Tuning a minibinder against malonyl CoA-acyl carrier protein transacylase

The target is malonyl CoA-acyl carrier protein transacylase from Deinococci.

Target sequence: MMAALFPGQGSQEIGMGRALYEGSRAAREALERAEAALPGLLKLMWEGPEEELKLTANQQPALLAVGYAAFQAYLEMGGALPSFAAGHSLGEWTAHVAAGTLSLEDGLRLVRRRGEYMQEAVPVGAGAMAAVLKVPAQTIQELTAGIAGVEIANYNSPEQTVISGTAAGVAEAAEVLKSQRARVIPLPVSAPFHSSLMRPARERLAADLAQVELSTPRFPVYSNVLAQPETRPPVIRELLLEQITHAVRWVEILQHLKEQGVRVYLEFGSGKVLTGLVGRTLEGVEARALTNPQEIAESLAVLGQG

Starting binder sequence: DDDDDDDDDIKELAKKLYDALAKSNKKSSSYEKALKQIKDLLDDTDDDDELEQALLTIIQNFNITDDEFEKLYKKI

This is the structural model for those sequences.
Amino acid sequence: MMAALFPGQGSQEIGMGRALYEGSRAAREALERAEAALPGLLKLMWEGPEEELKLTANQQPALLAVGYAAFQAYLEMGGALPSFAAGHSLGEWTAHVAAGTLSLEDGLRLVRRRGEYMQEAVPVGAGAMAAVLKVPAQTIQELTAGIAGVEIANYNSPEQTVISGTAAGVAEAAEVLKSQRARVIPLPVSAPFHSSLMRPARERLAADLAQVELSTPRFPVYSNVLAQPETRPPVIRELLLEQITHAVRWVEILQHLKEQGVRVYLEFGSGKVLTGLVGRTLEGVEARALTNPQEIAESLAVLGQG
Amino acid sequence: DDDDDDDDDIKELAKKLYDALAKSNKKSSSYEKALKQIKDLLDDTDDDDELEQALLTIIQNFNITDDEFEKLYKKI
């Protein structure tokens, strides 16, 4: 059994998707459709500037386009449909486009707006996020339970949890966690993603999503909110909105996938962030990043032989 | 497992990344914050796994790009 994984913010890089464009007709067609829907996207992805590509409103559609293009190249080269898909935050939207829940064009426009709304949800400087290493999420929950304005945003691996909230809440949580031997890394973000402070973004996106038809996916996609696979369009619509204000339960998603019998994890698009998280969370499985036609061909050859 | 000395010595790789970033012509608050985080990390830990996880976290979230830095980053 194979699961398709789609990365979120942090996986972008200048030049991503160019090898796919040049080496796969299906990827080229996907990227040309993306360019038509969001003119200037390919130039930004390939030429930068980096400061613009890292903006949330540009980063999200760029990652979606490349993840989808990599998946289309994989299918063109003879890859089988996955048994399940999962995506980290933005990547859940990419997984749904790959599964056919949303058209590529609708997915791109929605995540452009998602990025804009998330950035605009609070005044600059009002929110913060920090990565917390070396302590389990349960310890973080216990130590921060009495602190106002801080929530867990991501359960990324057994030893990496991200907290999010008001600048004051995150700062207080960081002091408590450091006193308990945690490594706390303040993140250079301008908004407290995956916290209740994102409610204005959720409400604005709800209006846009209401205008879009959702179809039954070709394969189940895991909800970040529930850490469970889902196939029912009305439920998917609600979970995609809830995602913005709730934690990404990545550890639980990976564990549930393994319990379903998944032994092969393929990351599509750019970078190897999710491949790394599989290695830190699961034992006895295979994980590979598929960012270009050569990596796709190598993976199919190895998996087809065994 | 890689027999290359660079792969076996994550602390030396982190020092090289710090030096590359410190010599960069780019000036931004993200670069200055990243320099501080990497220095604090090098001063505070001798755990290779923590060092690797923290470096990847810094690189990915501070969006640091430089030709010498990216060559070193790909070794992680």

Every structure and change in binding described here is predicted by computation rather than measured.

Problem: Binder S30, in helix 2, grazes target K54. What does S30I do?

Solution: It ranks better than the start and is kept. I30 still only grazes K54, but binder Q37 now rests against target I185, so the benefit may be indirect.

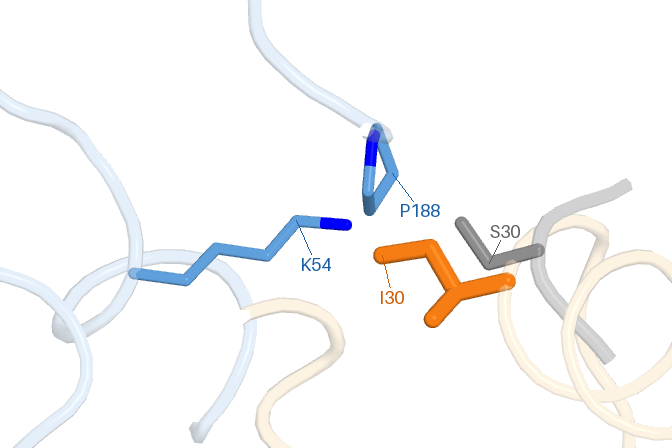
S30I near target K54 and P188, with the old side chain gray, the new one orange and target residues blue. Here and below, any dashes link polar atoms that lie close in one sampled model; some don't hold up in repeat predictions, and the text doesn't count them.

Problem: Binder N61, in helix 3, lies against target L187. In the binder's loops, N63 brushes target Q12 and K54, and I76 brushes target K272. How does N61I/N63Y/I76D fare?

Solution: It ranks far worse than the best design so far and is dropped. No reliable binding arrangement emerges, and no single mutation can be blamed.

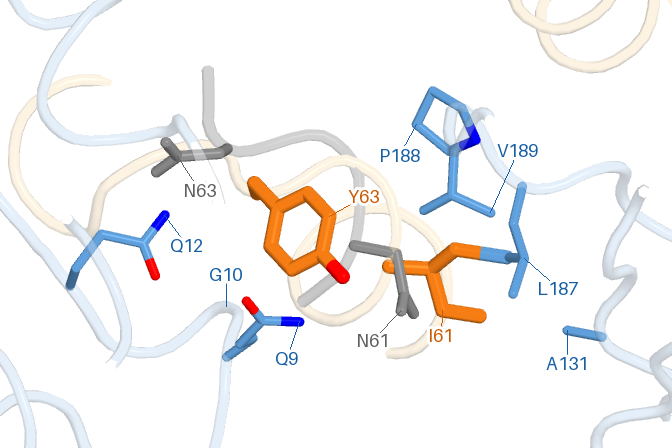
N61I and N63Y, with target residues including G10, Q12, L187 and P188.

Problem: Binder Q37, in helix 2, rests against target I185. What follows from shortening it with Q37N?

Solution: The modelled interaction gets much weaker, so Q37 stays. N37 only skims target I185 and P186, suggesting that the shorter side chain lacks the necessary reach.

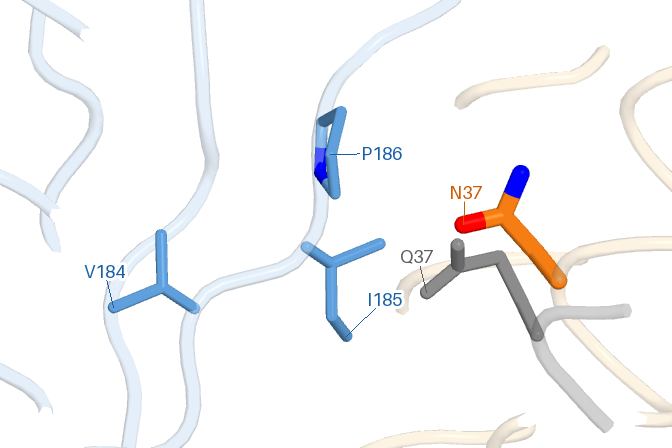
Q37N beside target V184, I185 and P186.

Problem: Binder Q37 contacts target I185, binder D44 in helix 2 forms a salt bridge with target R183, and binder E50 in helix 3 bridges to target K134 and R183. What about Q37E/D44K/E50Q?

Solution: This variant underperforms badly in silico and is discarded. It cannot be placed reliably on the target. Removing two acids from a positive patch is a plausible cause, though Q37E may contribute.

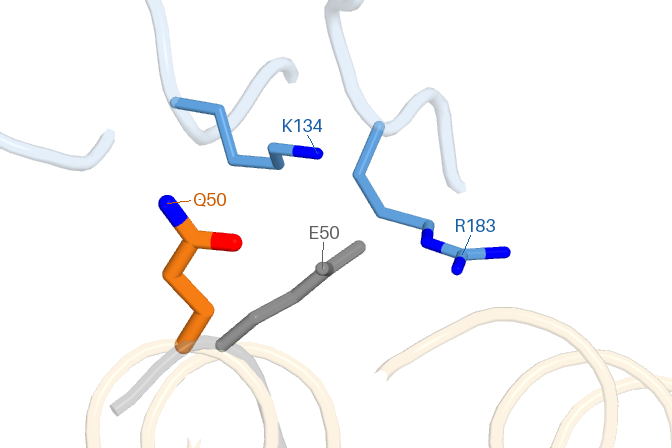
E50Q near target K134 and R183, overlaid on the earlier design's pose.

Problem: Binder loop residue K26 forms a salt bridge with target E50, and loop residue F62 sits against target I185 and P188. In the binder's helices, L41 grazes target R183, and A54 grazes target L133 and I185. What does K26H/L41A/A54S/F62W do?

Solution: It is predicted to bind far more weakly and is set aside. Its placement is uncertain. A lost charge pair or an oversized tryptophan could be responsible, but the effects cannot be separated.

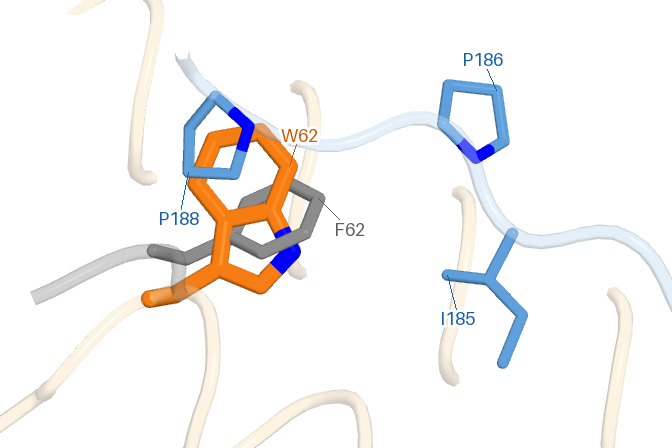
F62W beside target I185, P186 and P188.

Problem: Binder T57, in helix 3, hydrogen-bonds to target Q160 and contacts I185. Binder D44 pairs with target R183, and binder F62 meets target I185 and P188. How does D44Y/T57V/F62L compare?

Solution: It ranks far worse, leaving the best design so far unchanged. No dependable complex is predicted. Tyrosine cannot replace the charge of D44, which may be part of the reason.

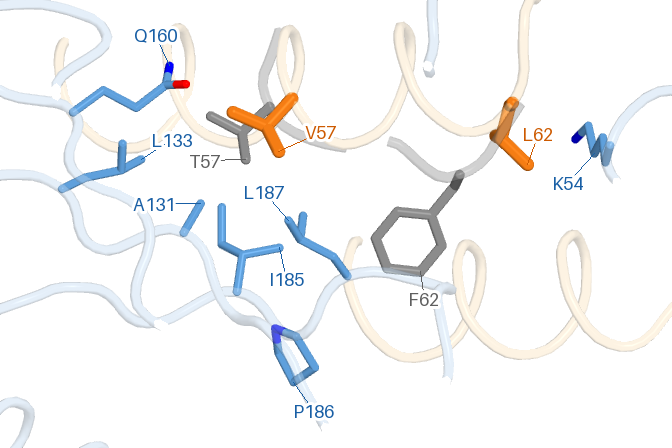
T57V and F62L, with target residues including A131, L133, Q160 and I185.

Problem: Binder K74, in helix 4, lightly touches target K272. Does reversing its charge with K74E help?

Solution: The variant ranks worse and is not kept. E74 makes no lasting contact with the target, so an opposite charge alone is apparently not enough to form a pair.

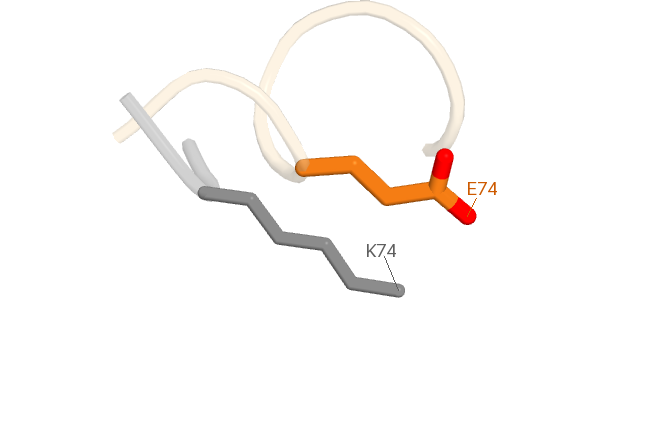
K74E, with no target residue close enough to be drawn.

Problem: Binder T45, in a loop, has only a glancing contact with target R183. What happens with T45S?

Solution: The modelled interaction gets weaker, so T45 remains. S45 keeps the glancing contact, but binder D49 and Q53 lose theirs with target R280. The threonine methyl may help position the neighboring helix 3.

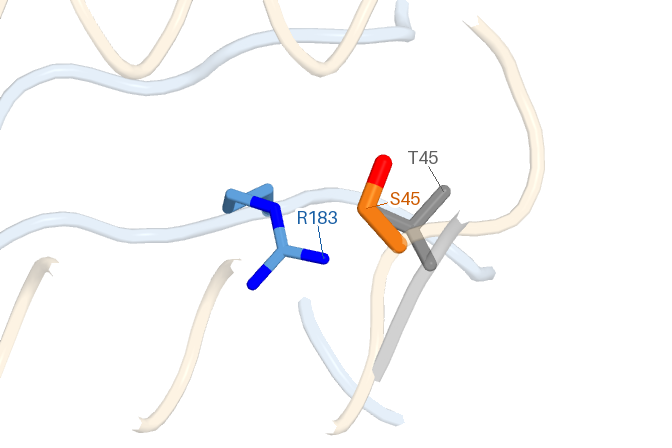
T45S near target R183.

Problem: Binder E52, in helix 3, forms a salt bridge with target R280. What is the effect of E52F?

Solution: Predicted binding is much weaker, and the mutation is rejected. F52 hardly reaches R280, and binder T65 stops packing against target E50. An aromatic ring seems a poor substitute for this charge pair.

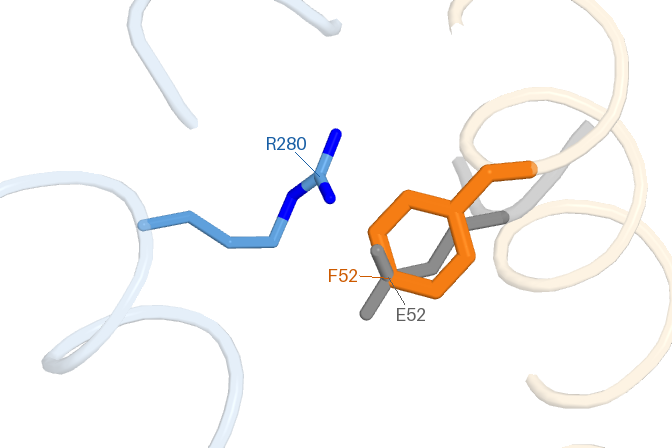
E52F near target R280.

Problem: Binder Q37 and N61 lie against target I185 and L187 respectively, while binder L41 brushes target R183 and binder D44 pairs with it. How does Q37R/L41V/D44G/N61R perform?

Solution: It ranks far worse and is dropped. No trustworthy arrangement is found. Glycine removes an acid and can destabilize a helix, and the arginines may suit this nonpolar stretch poorly.

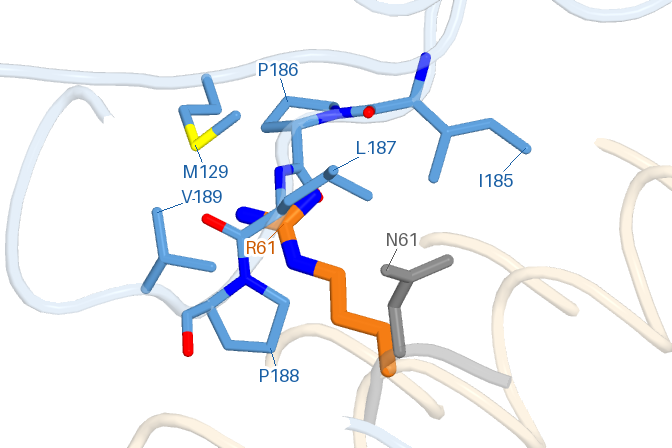
N61R near target I185, L187 and P188, overlaid on the earlier design's pose.

Problem: Binder K26 reaches from its loop to pair with target E50. What does K26V do?

Solution: It underperforms the best design so far in silico, so K26 stays. V26 has no persistent target contact, probably because a short, uncharged side chain cannot replace the salt bridge.

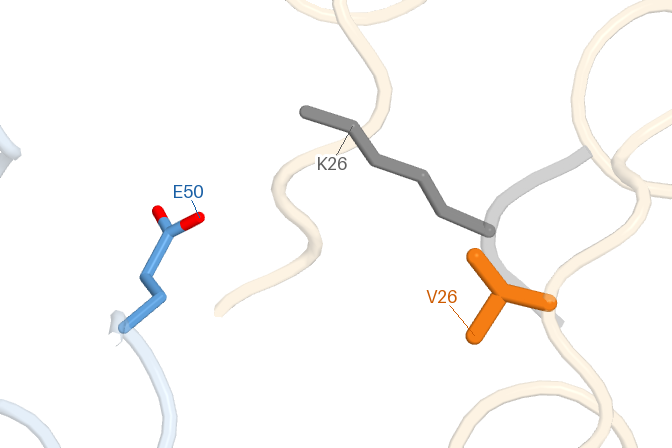
K26V near target E50.

Problem: The binder's own E50 forms salt bridges with target K134 and R183. What follows from E50R?

Solution: The variant is predicted to bind far more weakly and is discarded. It has no reliable placement, most likely because arginine turns attraction to this positive patch into repulsion.

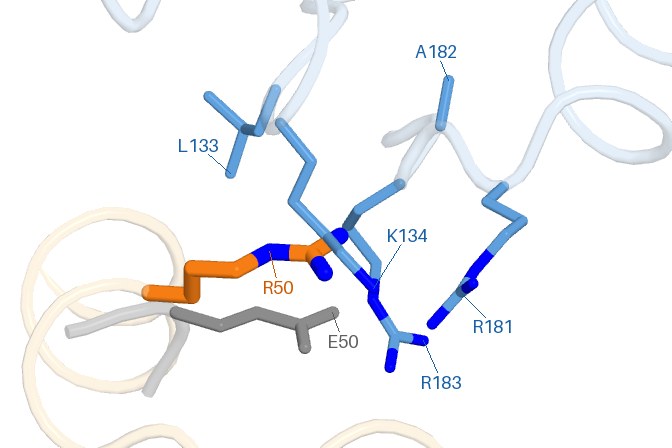
E50R near target K134, R181 and R183, overlaid on the earlier design's pose.

Problem: Binder Q37 rests against the nonpolar target I185. How does Q37M fare?

Solution: It ranks worse, and Q37 is retained. M37 settles against target P186 instead. Together with Q37N, this suggests that both the length and the polar tip of glutamine matter.

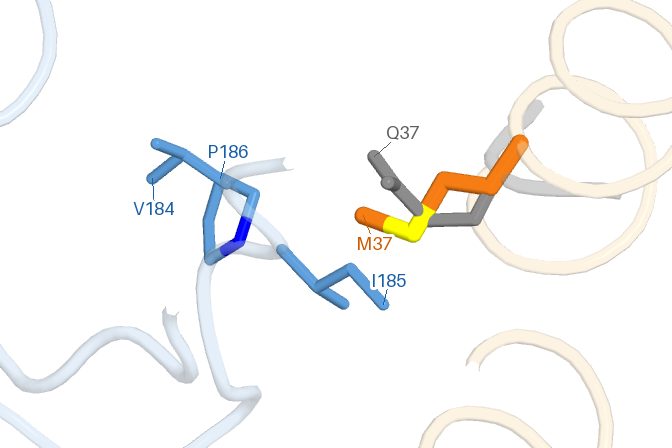
Q37M beside target V184, I185 and P186.

Problem: Binder K33 in helix 2 and D67 in helix 4 have no lasting target contacts. Binder D44 pairs with target R183, and binder K74 grazes target K272. What does K33M/D44E/D67K/K74D do?

Solution: It outperforms the best design so far in silico, and all four mutations are carried forward. M33 lies against target P186 and P188, and binder I30 now meets P188 too. E44 keeps the R183 bridge, D74 forms one with K272, and K67 stays unengaged. Binder D49 loses its bridge to target R280.

Covering the prolines and adding a charge pair are plausible gains, though neither is isolated. The contacts do not explain why D74 pairs where E74 does not.

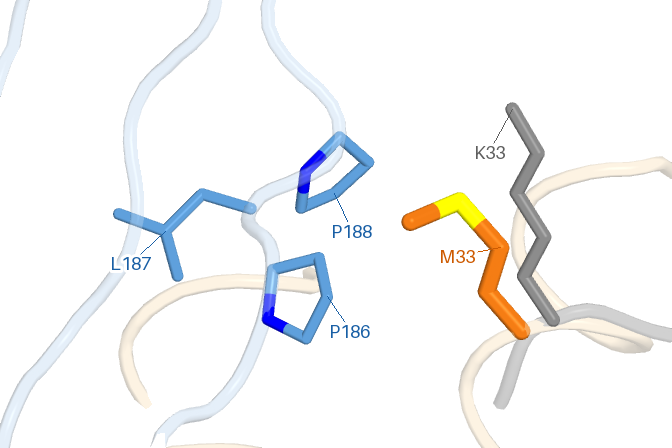
K33M beside target P186, L187 and P188.

Problem: In binder helix 3, A54 grazes target L133 and I185. Binder T57 and Q60 both hydrogen-bond to target Q160 and contact target I185 and V273 respectively. What about A54S/T57V/Q60E?

Solution: The modelled interaction gets stronger, and the mutations are kept. V57 nestles among target A131, L133, Q160 and I185. E60 keeps the V273 contact and bridges to target R280, while S54 makes only light contacts. Binder N63 gains a backbone hydrogen bond to target K54 and loses a hydrogen bond to target Q12.

Broader nonpolar packing and the new charge pair may outweigh the lost bonds to Q160. A54S and T57V also appear in variants that rank far worse, so a combination's result need not apply to each member.

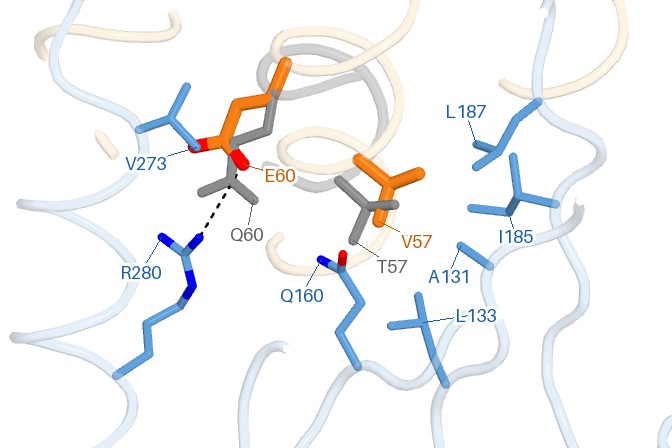
T57V and Q60E, with target residues including L133, Q160, I185, V273 and R280.

The best design overall carries S30I/K33M/D44E/A54S/T57V/Q60E/D67K/K74D. It ranks far better than the start, and its interface is predicted with confidence.

Final sequence: DDDDDDDDDIKELAKKLYDALAKSNKKSSIYEMALKQIKDLLDETDDDDELEQSLLVIIENFNITDKEFEKLYDKI

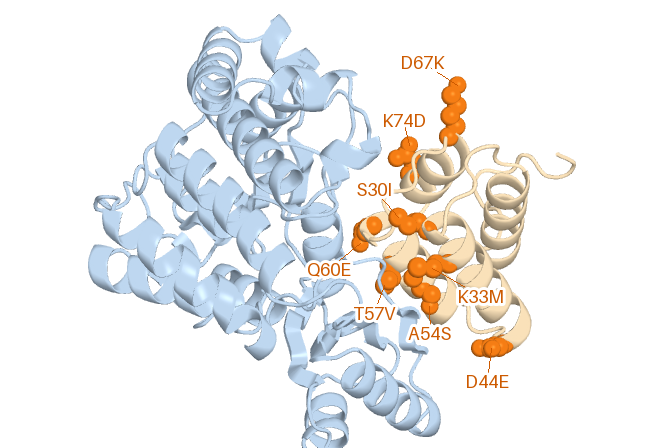
The final complex, with the target pale blue, the binder pale orange and side chains that differ from the start as orange spheres.

The predictions favor a binder that covers the target's nonpolar surface at A131, L133 and I185 through P188. Binder I30, M33, V57 and F62 supply hydrophobic side chains there, alongside the amides of Q37 and N61. Glutamine is preferred at position 37 over asparagine or methionine.

Around that surface, they favor complementary charges: acids at binder 44 and 50 for target R183, with 50 also serving target K134, and acids at binder 60 and 74 for target R280 and K272. Support for M33, E44, V57, E60 and D74 comes only from combinations. Single mutations argue for keeping binder K26, T45, E50 and E52, although only E50 is among the main contacts of the final model. Above all, the predictions advise against placing a positive charge opposite target K134 and R183, or trading a salt bridge for a hydrophobic side chain that finds little to touch.